# Varying a nanobody against abasic site processing protein

One arginine stands out on the target, abasic site processing protein: it sits on a strand where the starting nanobody's CDR1 and CDR3 binding loops converge. All structures and outcomes here are computed predictions, and experiments might show something different.

Target sequence: MCGRYTLTVTLDELMVHFYSSLSGSVRHQPRFNISPSQTVLAVINDGVHNRIGPLKWGLIPSWSKDDKTALANARAETLKDKPAFKVPFARKRCLIPADSFFEWKKTEAGKQPMRIMLKSGKLFSMAGLYETWIAPDGQKINSCTIITTTANSLVAGIHHRMPVILSPQDEAVWLNRNIHDPEAALMPLLKPYPAEEMKAYPVPSLVGNARNDVPECIQQLAP

Starting nanobody: QLQLQESGPGLVKPSETLSLTCTVSGGSIDLDDYVWGWIRQPPGKGLEWIGHIASFGRKLYNPSLENRVTISVDTSKNQFSLKLSSVTAADTAVYYCARGPDDADLPNGNEKDYRGQGTLVTVSS

Here is the predicted structure of the unmutated complex.
Amino acid sequence: MCGRYTLTVTLDELMVHFYSSLSGSVRHQPRFNISPSQTVLAVINDGVHNRIGPLKWGLIPSWSKDDKTALANARAETLKDKPAFKVPFARKRCLIPADSFFEWKKTEAGKQPMRIMLKSGKLFSMAGLYETWIAPDGQKINSCTIITTTANSLVAGIHHRMPVILSPQDEAVWLNRNIHDPEAALMPLLKPYPAEEMKAYPVPSLVGNARNDVPECIQQLAP
Amino acid sequence: QLQLQESGPGLVKPSETLSLTCTVSGGSIDLDDYVWGWIRQPPGKGLEWIGHIASFGRKLYNPSLENRVTISVDTSKNQFSLKLSSVTAADTAVYYCARGPDDADLPNGNEKDYRGQGTLVTVSS
Repeated sequence: MCGRYTLTVTLDELMVHFYSSLSGSVRHQPRFNISPSQTVLAVINDGVHNRIGPLKWGLIPSWSKDDKTALANARAETLKDKPAFKVPFARKRCLIPADSFFEWKKTEAGKQPMRIMLKSGKLFSMAGLYETWIAPDGQKINSCTIITTTANSLVAGIHHRMPVILSPQDEAVWLNRNIHDPEAALMPLLKPYPAEEMKAYPVPSLVGNARNDVPECIQQLAP
Repeated sequence: QLQLQESGPGLVKPSETLSLTCTVSGGSIDLDDYVWGWIRQPPGKGLEWIGHIASFGRKLYNPSLENRVTISVDTSKNQFSLKLSSVTAADTAVYYCARGPDDADLPNGNEKDYRGQGTLVTVSS
């Protein structure tokens, strides 16, 4: 599953990349160890414009009795049929920007965290779904999940799952609210990103503790 | 083939702690891609979710039980466990350990892909 990622670019870089405006007052500084339950930045289309705003990572189904169900990932292979995801897939799609994600490679010595990113070093979008949950007291929680798929040949050497990463052309399709047949138009996008455009390197074990949000989390270790 | 097997005492006295262990064979406990948890079925009633360990070791518990329940994992023994404190006759049930995919909504449905055979625990009063 995708459970850790980075977003080290500036807010201005995000706004340029997505041709977007802010959804209210948004604050952002570089983040080196984003984990489930944290507030993350996401991009939605409101029918006219792309907007960048905060969502809690861990989708809470709208019918939940409480906020204890928090789904950090949605498997592309089954999401259209799952009650938690089928309405969000049809109507509540988002992009979750990142510049890398982490996965843990099993070794004889234990687990080695690996930073996985585009060879270009550039920002990319993970496909996401969002939901609004209304608490018994009327408080709203807006939350998201990251869609996962089968690993490509690069990531498969580390872990058998990866986030769905969308090309720039596919980002616009994913955000399009006017799609008549979401299953036919969108399911083909939920594929592993090309392995030849990606790279991975080992990072220090301190990234294992989600409280460590420091540049050392992305420091390349020697082979 | 992955198999889950419950073990522990079948009889527990009121006010004591119910303690069960789930031993996993034919595969390993993978906290990255799966959730691992406990459900129970009281006599003549439906299945009730107790709690589970989600991705990255996050623990989620049924709100009606959360003050009394502890779930833990020991990956070196390929086991996970349930402790339910201060039991009463209402806690008499068949207890199952289970695994589901990482996107399973166990509290709101039966999206598990493997389940143990179950073990009856009787609270005598």

Numbering is sequential along each chain, with no antibody scheme. That arginine is target Arg75, while the binder's CDR2 lies against target Met1, Gly3, Pro36 and Lys68. Each trial makes one mutation in the incumbent, the best binder so far.

## 1. Aspartate 103 to phenylalanine

When aspartate 103 in CDR3 becomes phenylalanine, predicted binding weakens. The aspartate forms a salt bridge with target Lys82 and a hydrogen bond to the target's Arg75 backbone. Phenylalanine can do neither, which may be why the variant cannot be placed reliably. Aspartate stays.

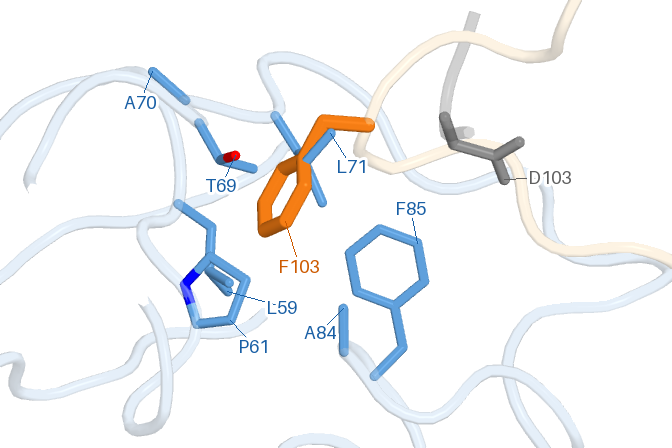
Aspartate 103 (gray) to phenylalanine (orange), overlaid on the earlier pose, with target residues including Leu71 and Phe85 in blue. Only one of the repeated predictions is pictured each time, with dashes for its possible hydrogen bonds; the text counts only contacts that most of the models share.

## 2. Aspartate 33 to lysine

If we change aspartate 33 in CDR1 to lysine, we can expect looser binding. The aspartate hydrogen-bonds to target Met1, Arg75, His159 and His160, whereas the lysine variant has no dependable modelled position. A longer, positive side chain probably suits this network poorly, and the incumbent stands.

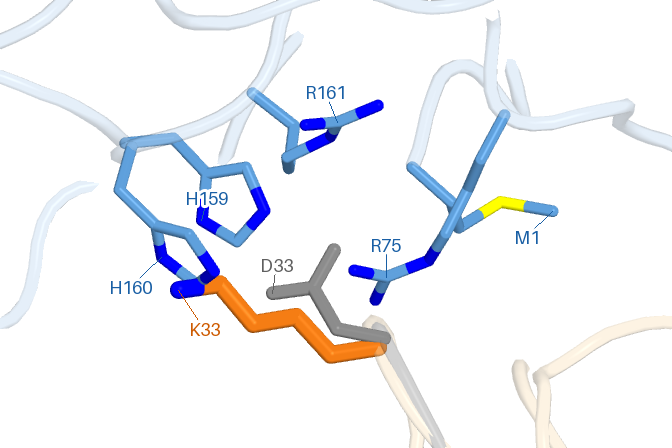
Aspartate 33 to lysine, overlaid on the earlier pose, with target Met1, Arg75, His159 and His160.

## 3. Proline 107 to arginine

Judged against the incumbent, changing proline 107 in CDR3 to arginine gives a firmer predicted hold. Proline only grazes target Thr69, but arginine reaches target Asp66 and forms a salt bridge. That charge pairing plausibly explains the gain, and the mutation is carried forward.

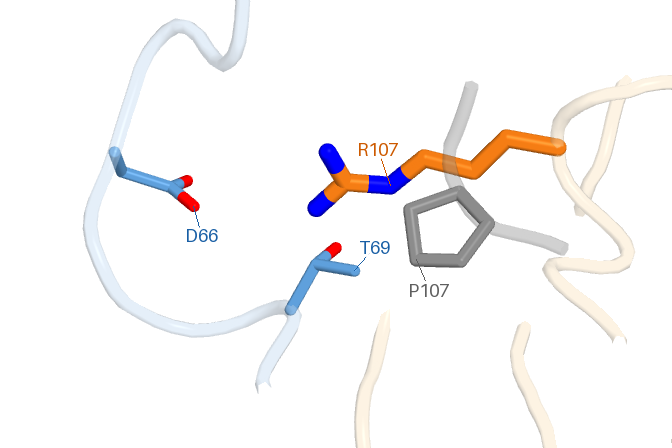
Proline 107 to arginine, with target Asp66 and Thr69.

## 4. Aspartate 103 to alanine

The prediction is that aspartate 103 to alanine weakens binding greatly. Alanine lacks the carboxylate that engages target Lys82 and the Arg75 backbone, and no trustworthy complex emerges. Since both large and small nonpolar replacements lose, the polar contacts seem to be what matters. Aspartate is retained.

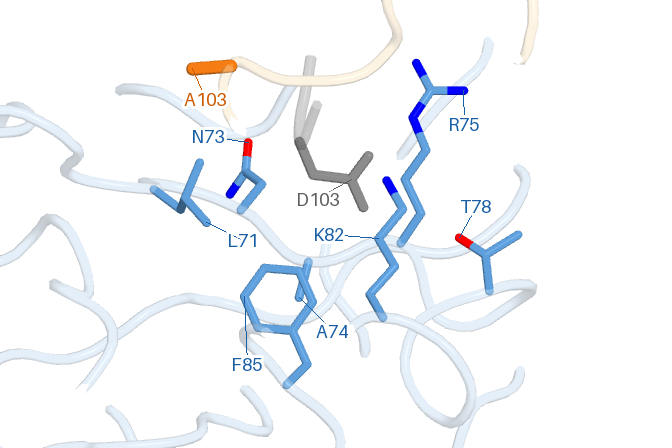
Aspartate 103 to alanine, overlaid on the earlier pose, with target Arg75, Lys82 and Phe85.

## 5. Arginine 107 to leucine

When arginine 107 becomes leucine, modelled binding falls sharply. Leucine cannot pair with target Asp66, and the variant's placement becomes uncertain. Proline also lacked that bridge yet allowed a defined complex, so leucine may carry a further cost on this polar loop of the target. Arginine stays.

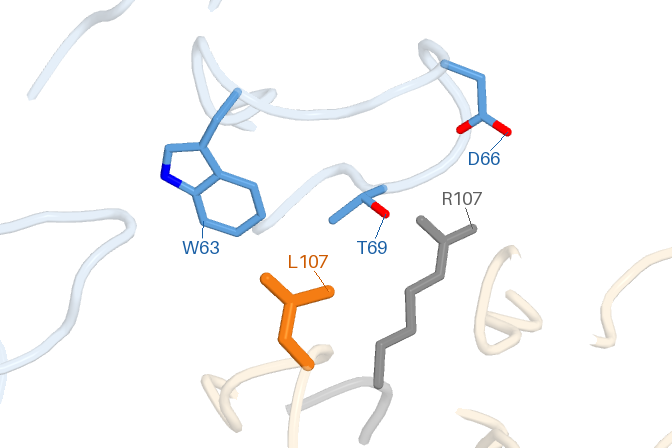
Arginine 107 to leucine, with target Trp63, Asp66 and Thr69.

## 6. Serine 55 to tyrosine

If we change serine 55 in CDR2 to tyrosine, predicted binding holds about steady. Serine rests against target Met1; tyrosine also meets target Pro36 and Ala72 and hydrogen-bonds to the Ala70 backbone. Elsewhere, binder Glu111 gains contact with target Lys82, while binder Phe56 leaves target Met1. Extra contacts need not yield a net benefit, and serine remains.

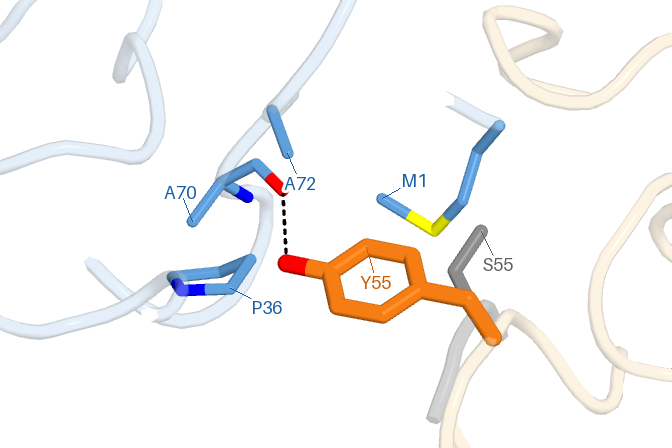
Serine 55 to tyrosine, with target Met1, Pro36, Ala70 and Ala72.

## 7. Asparagine 108 to aspartate

Compared with the incumbent, asparagine 108 to aspartate leaves the computed hold much the same. Neither side chain at this CDR3 position touches the target consistently, so the new charge presumably has no partner. The mutation is set aside.

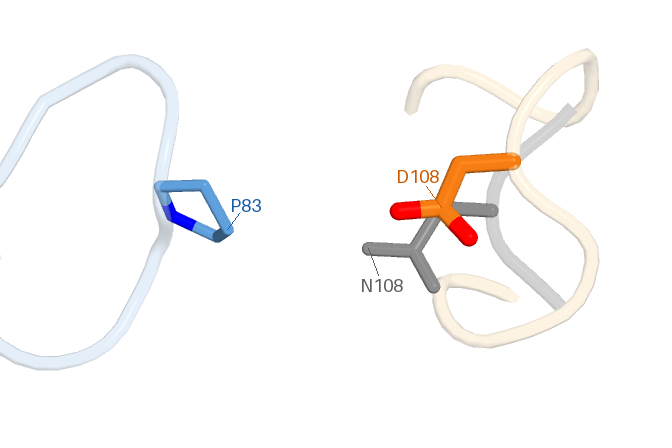
Asparagine 108 to aspartate, with target Pro83.

## 8. Serine 55 to arginine

The expectation is that serine 55 to arginine strengthens binding. Arginine keeps the contact with target Met1, adds a hydrogen bond to its backbone and forms a salt bridge with target Glu103. Serine and tyrosine offer no such charge, making the bridge a likely contributor.

Other contacts shift too. Binder Phe56 trades target Met1 and Pro36 for Trp104, binder Pro63 replaces Leu60 against target Lys68, and binder Asp33 gains a hydrogen bond to target His160. This variant becomes the incumbent.

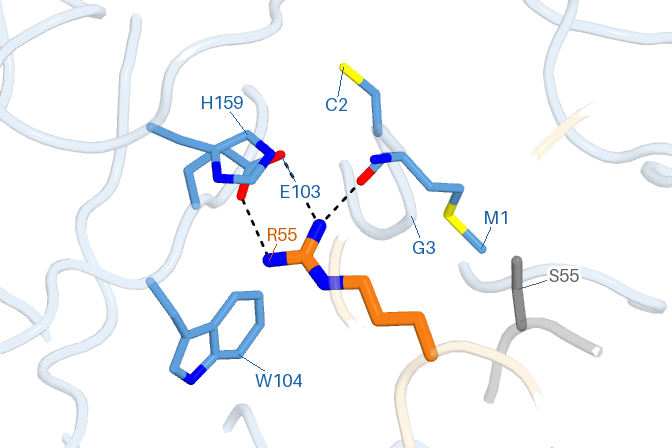
Serine 55 to arginine, with target Met1, Glu103 and Trp104.

## 9. Phenylalanine 56 to tryptophan

When phenylalanine 56 in CDR2 becomes tryptophan, predicted binding weakens greatly. Phenylalanine nestles against target Gly3, Arg4 and Trp104; tryptophan exchanges Arg4 for Met1. Binder Arg55 stops packing against target Met1, and binder Arg107 loses its bridge to target Asp66. The larger ring may disturb the wider fit, and phenylalanine is kept.

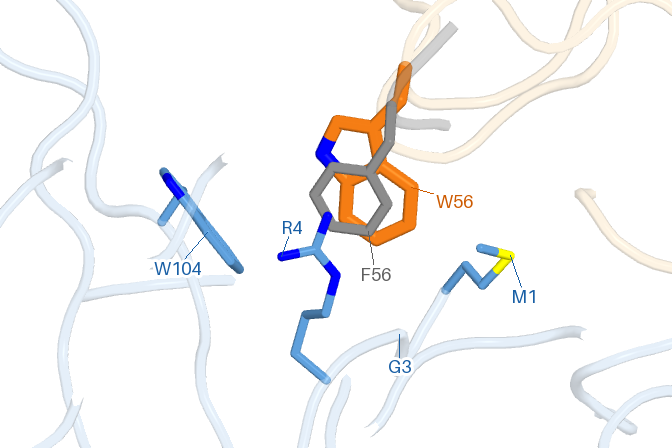
Phenylalanine 56 to tryptophan, with target Met1, Gly3, Arg4 and Trp104.

## 10. Leucine 60 to phenylalanine

If we change leucine 60 in CDR2 to phenylalanine, we see much tighter modelled binding. Leucine brushes target Lys68, and phenylalanine only skims target Lys68, Thr69 and Ala70. Such light contacts do not explain so large a gain. The mutation joins the incumbent.

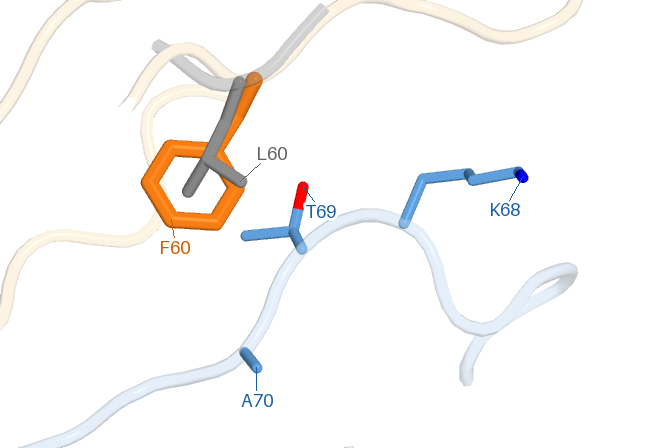
Leucine 60 to phenylalanine, with target Lys68, Thr69 and Ala70.

## 11. Lysine 112 to isoleucine

Set against the incumbent, lysine 112 to isoleucine gives a firmer predicted grip. Neither residue at this CDR3 position makes lasting contact with the target, so the interface offers no direct explanation. An effect on loop shape or overall charge is possible. Isoleucine is carried forward.

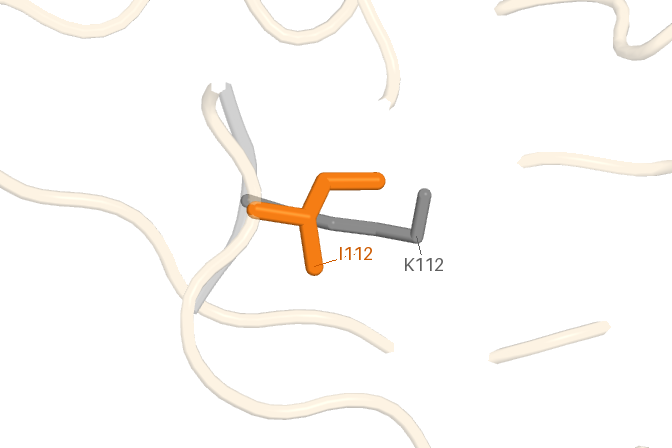
Lysine 112 to isoleucine, with no target residue near enough to draw.

## 12. Arginine 55 to leucine

The forecast is that arginine 55 to leucine weakens binding severely. Leucine still lies against target Met1 but gives up the backbone hydrogen bond and the bridge to target Glu103. Binder Arg107 gains a hydrogen bond to target Ser64, apparently too little to compensate. The incumbent stands.

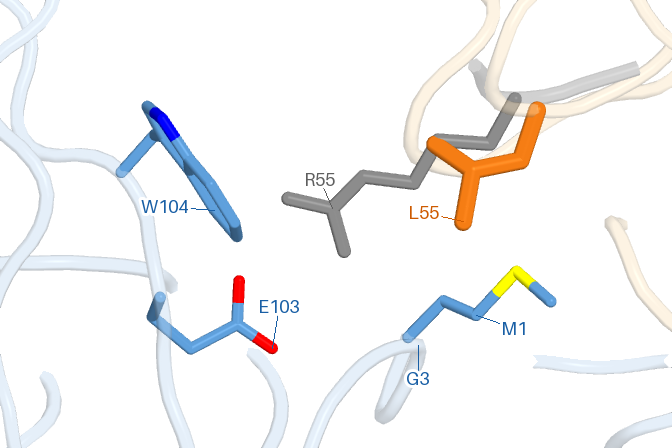
Arginine 55 to leucine, with target Met1 and Glu103.

## 13. Phenylalanine 56 to tyrosine

When phenylalanine 56 becomes tyrosine, computed binding drops steeply. The ring keeps target Gly3 but loses Arg4 and Trp104, although binder Arg107 adds hydrogen bonds to target Ser64 and Thr69. Together with tryptophan, this suggests a snug site where even an added hydroxyl fits poorly. Phenylalanine stays.

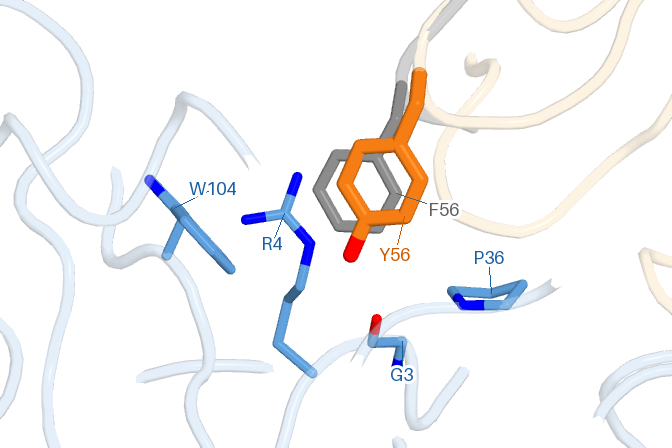
Phenylalanine 56 to tyrosine, with target Gly3, Arg4, Pro36 and Trp104.

## 14. Aspartate 105 to arginine

If we change aspartate 105 in CDR3 to arginine, expected binding is about unchanged. Aspartate hardly reaches target Trp63 and Thr69, while arginine lies against both and Leu71. Binder Asp33 gains a hydrogen bond to the target's Met1 backbone, but binder Glu111 loses a salt bridge with target Lys82. These changes may cancel, and aspartate remains.

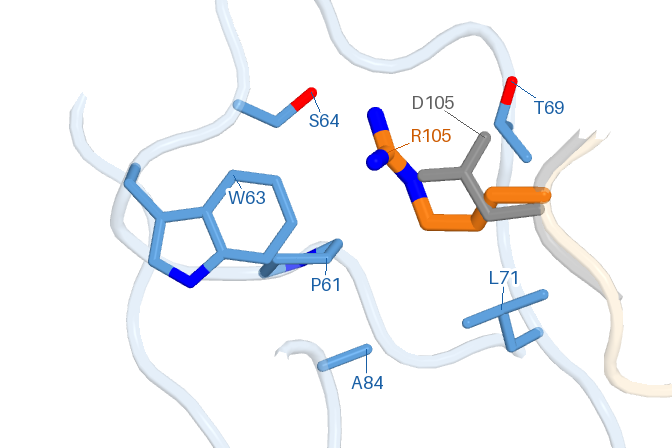
Aspartate 105 to arginine, with target Trp63, Thr69 and Leu71.

## The best design and what the target wants

The top-ranked variant carries serine 55 to arginine, leucine 60 to phenylalanine, proline 107 to arginine and lysine 112 to isoleucine. Its predicted binding is far better than the starting design's, and its interface is modelled with confidence.

Final nanobody: QLQLQESGPGLVKPSETLSLTCTVSGGSIDLDDYVWGWIRQPPGKGLEWIGHIARFGRKFYNPSLENRVTISVDTSKNQFSLKLSSVTAADTAVYYCARGPDDADLRNGNEIDYRGQGTLVTVSS

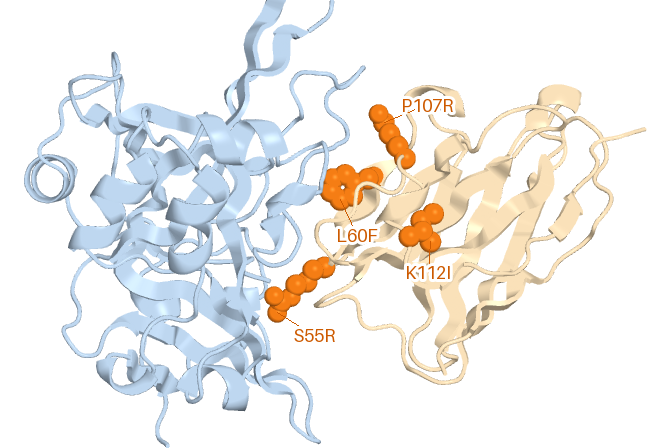
The final complex, with the target pale blue, the binder pale orange and side chains that differ from the start as orange spheres.

The predictions favor charges matched to each patch of the target. Aspartate suits binder position 103, beside target Arg75 and Lys82, and position 33, beside target His159 and His160. Binder Asp32, Asp102 and Glu111 also pair with target Lys111, Arg75 and Lys82, respectively, though no trial tests them. Arginine suits binder positions 55 and 107, opposite target Glu103 and Asp66.

They also favor phenylalanine at binder position 56, against target Gly3, Arg4 and Trp104, along with binder Phe60 and Ile112 for less evident reasons. They argue against nonpolar replacements at binder positions 55, 103 and 107, charge reversal at 33, and a larger aromatic side chain at 56.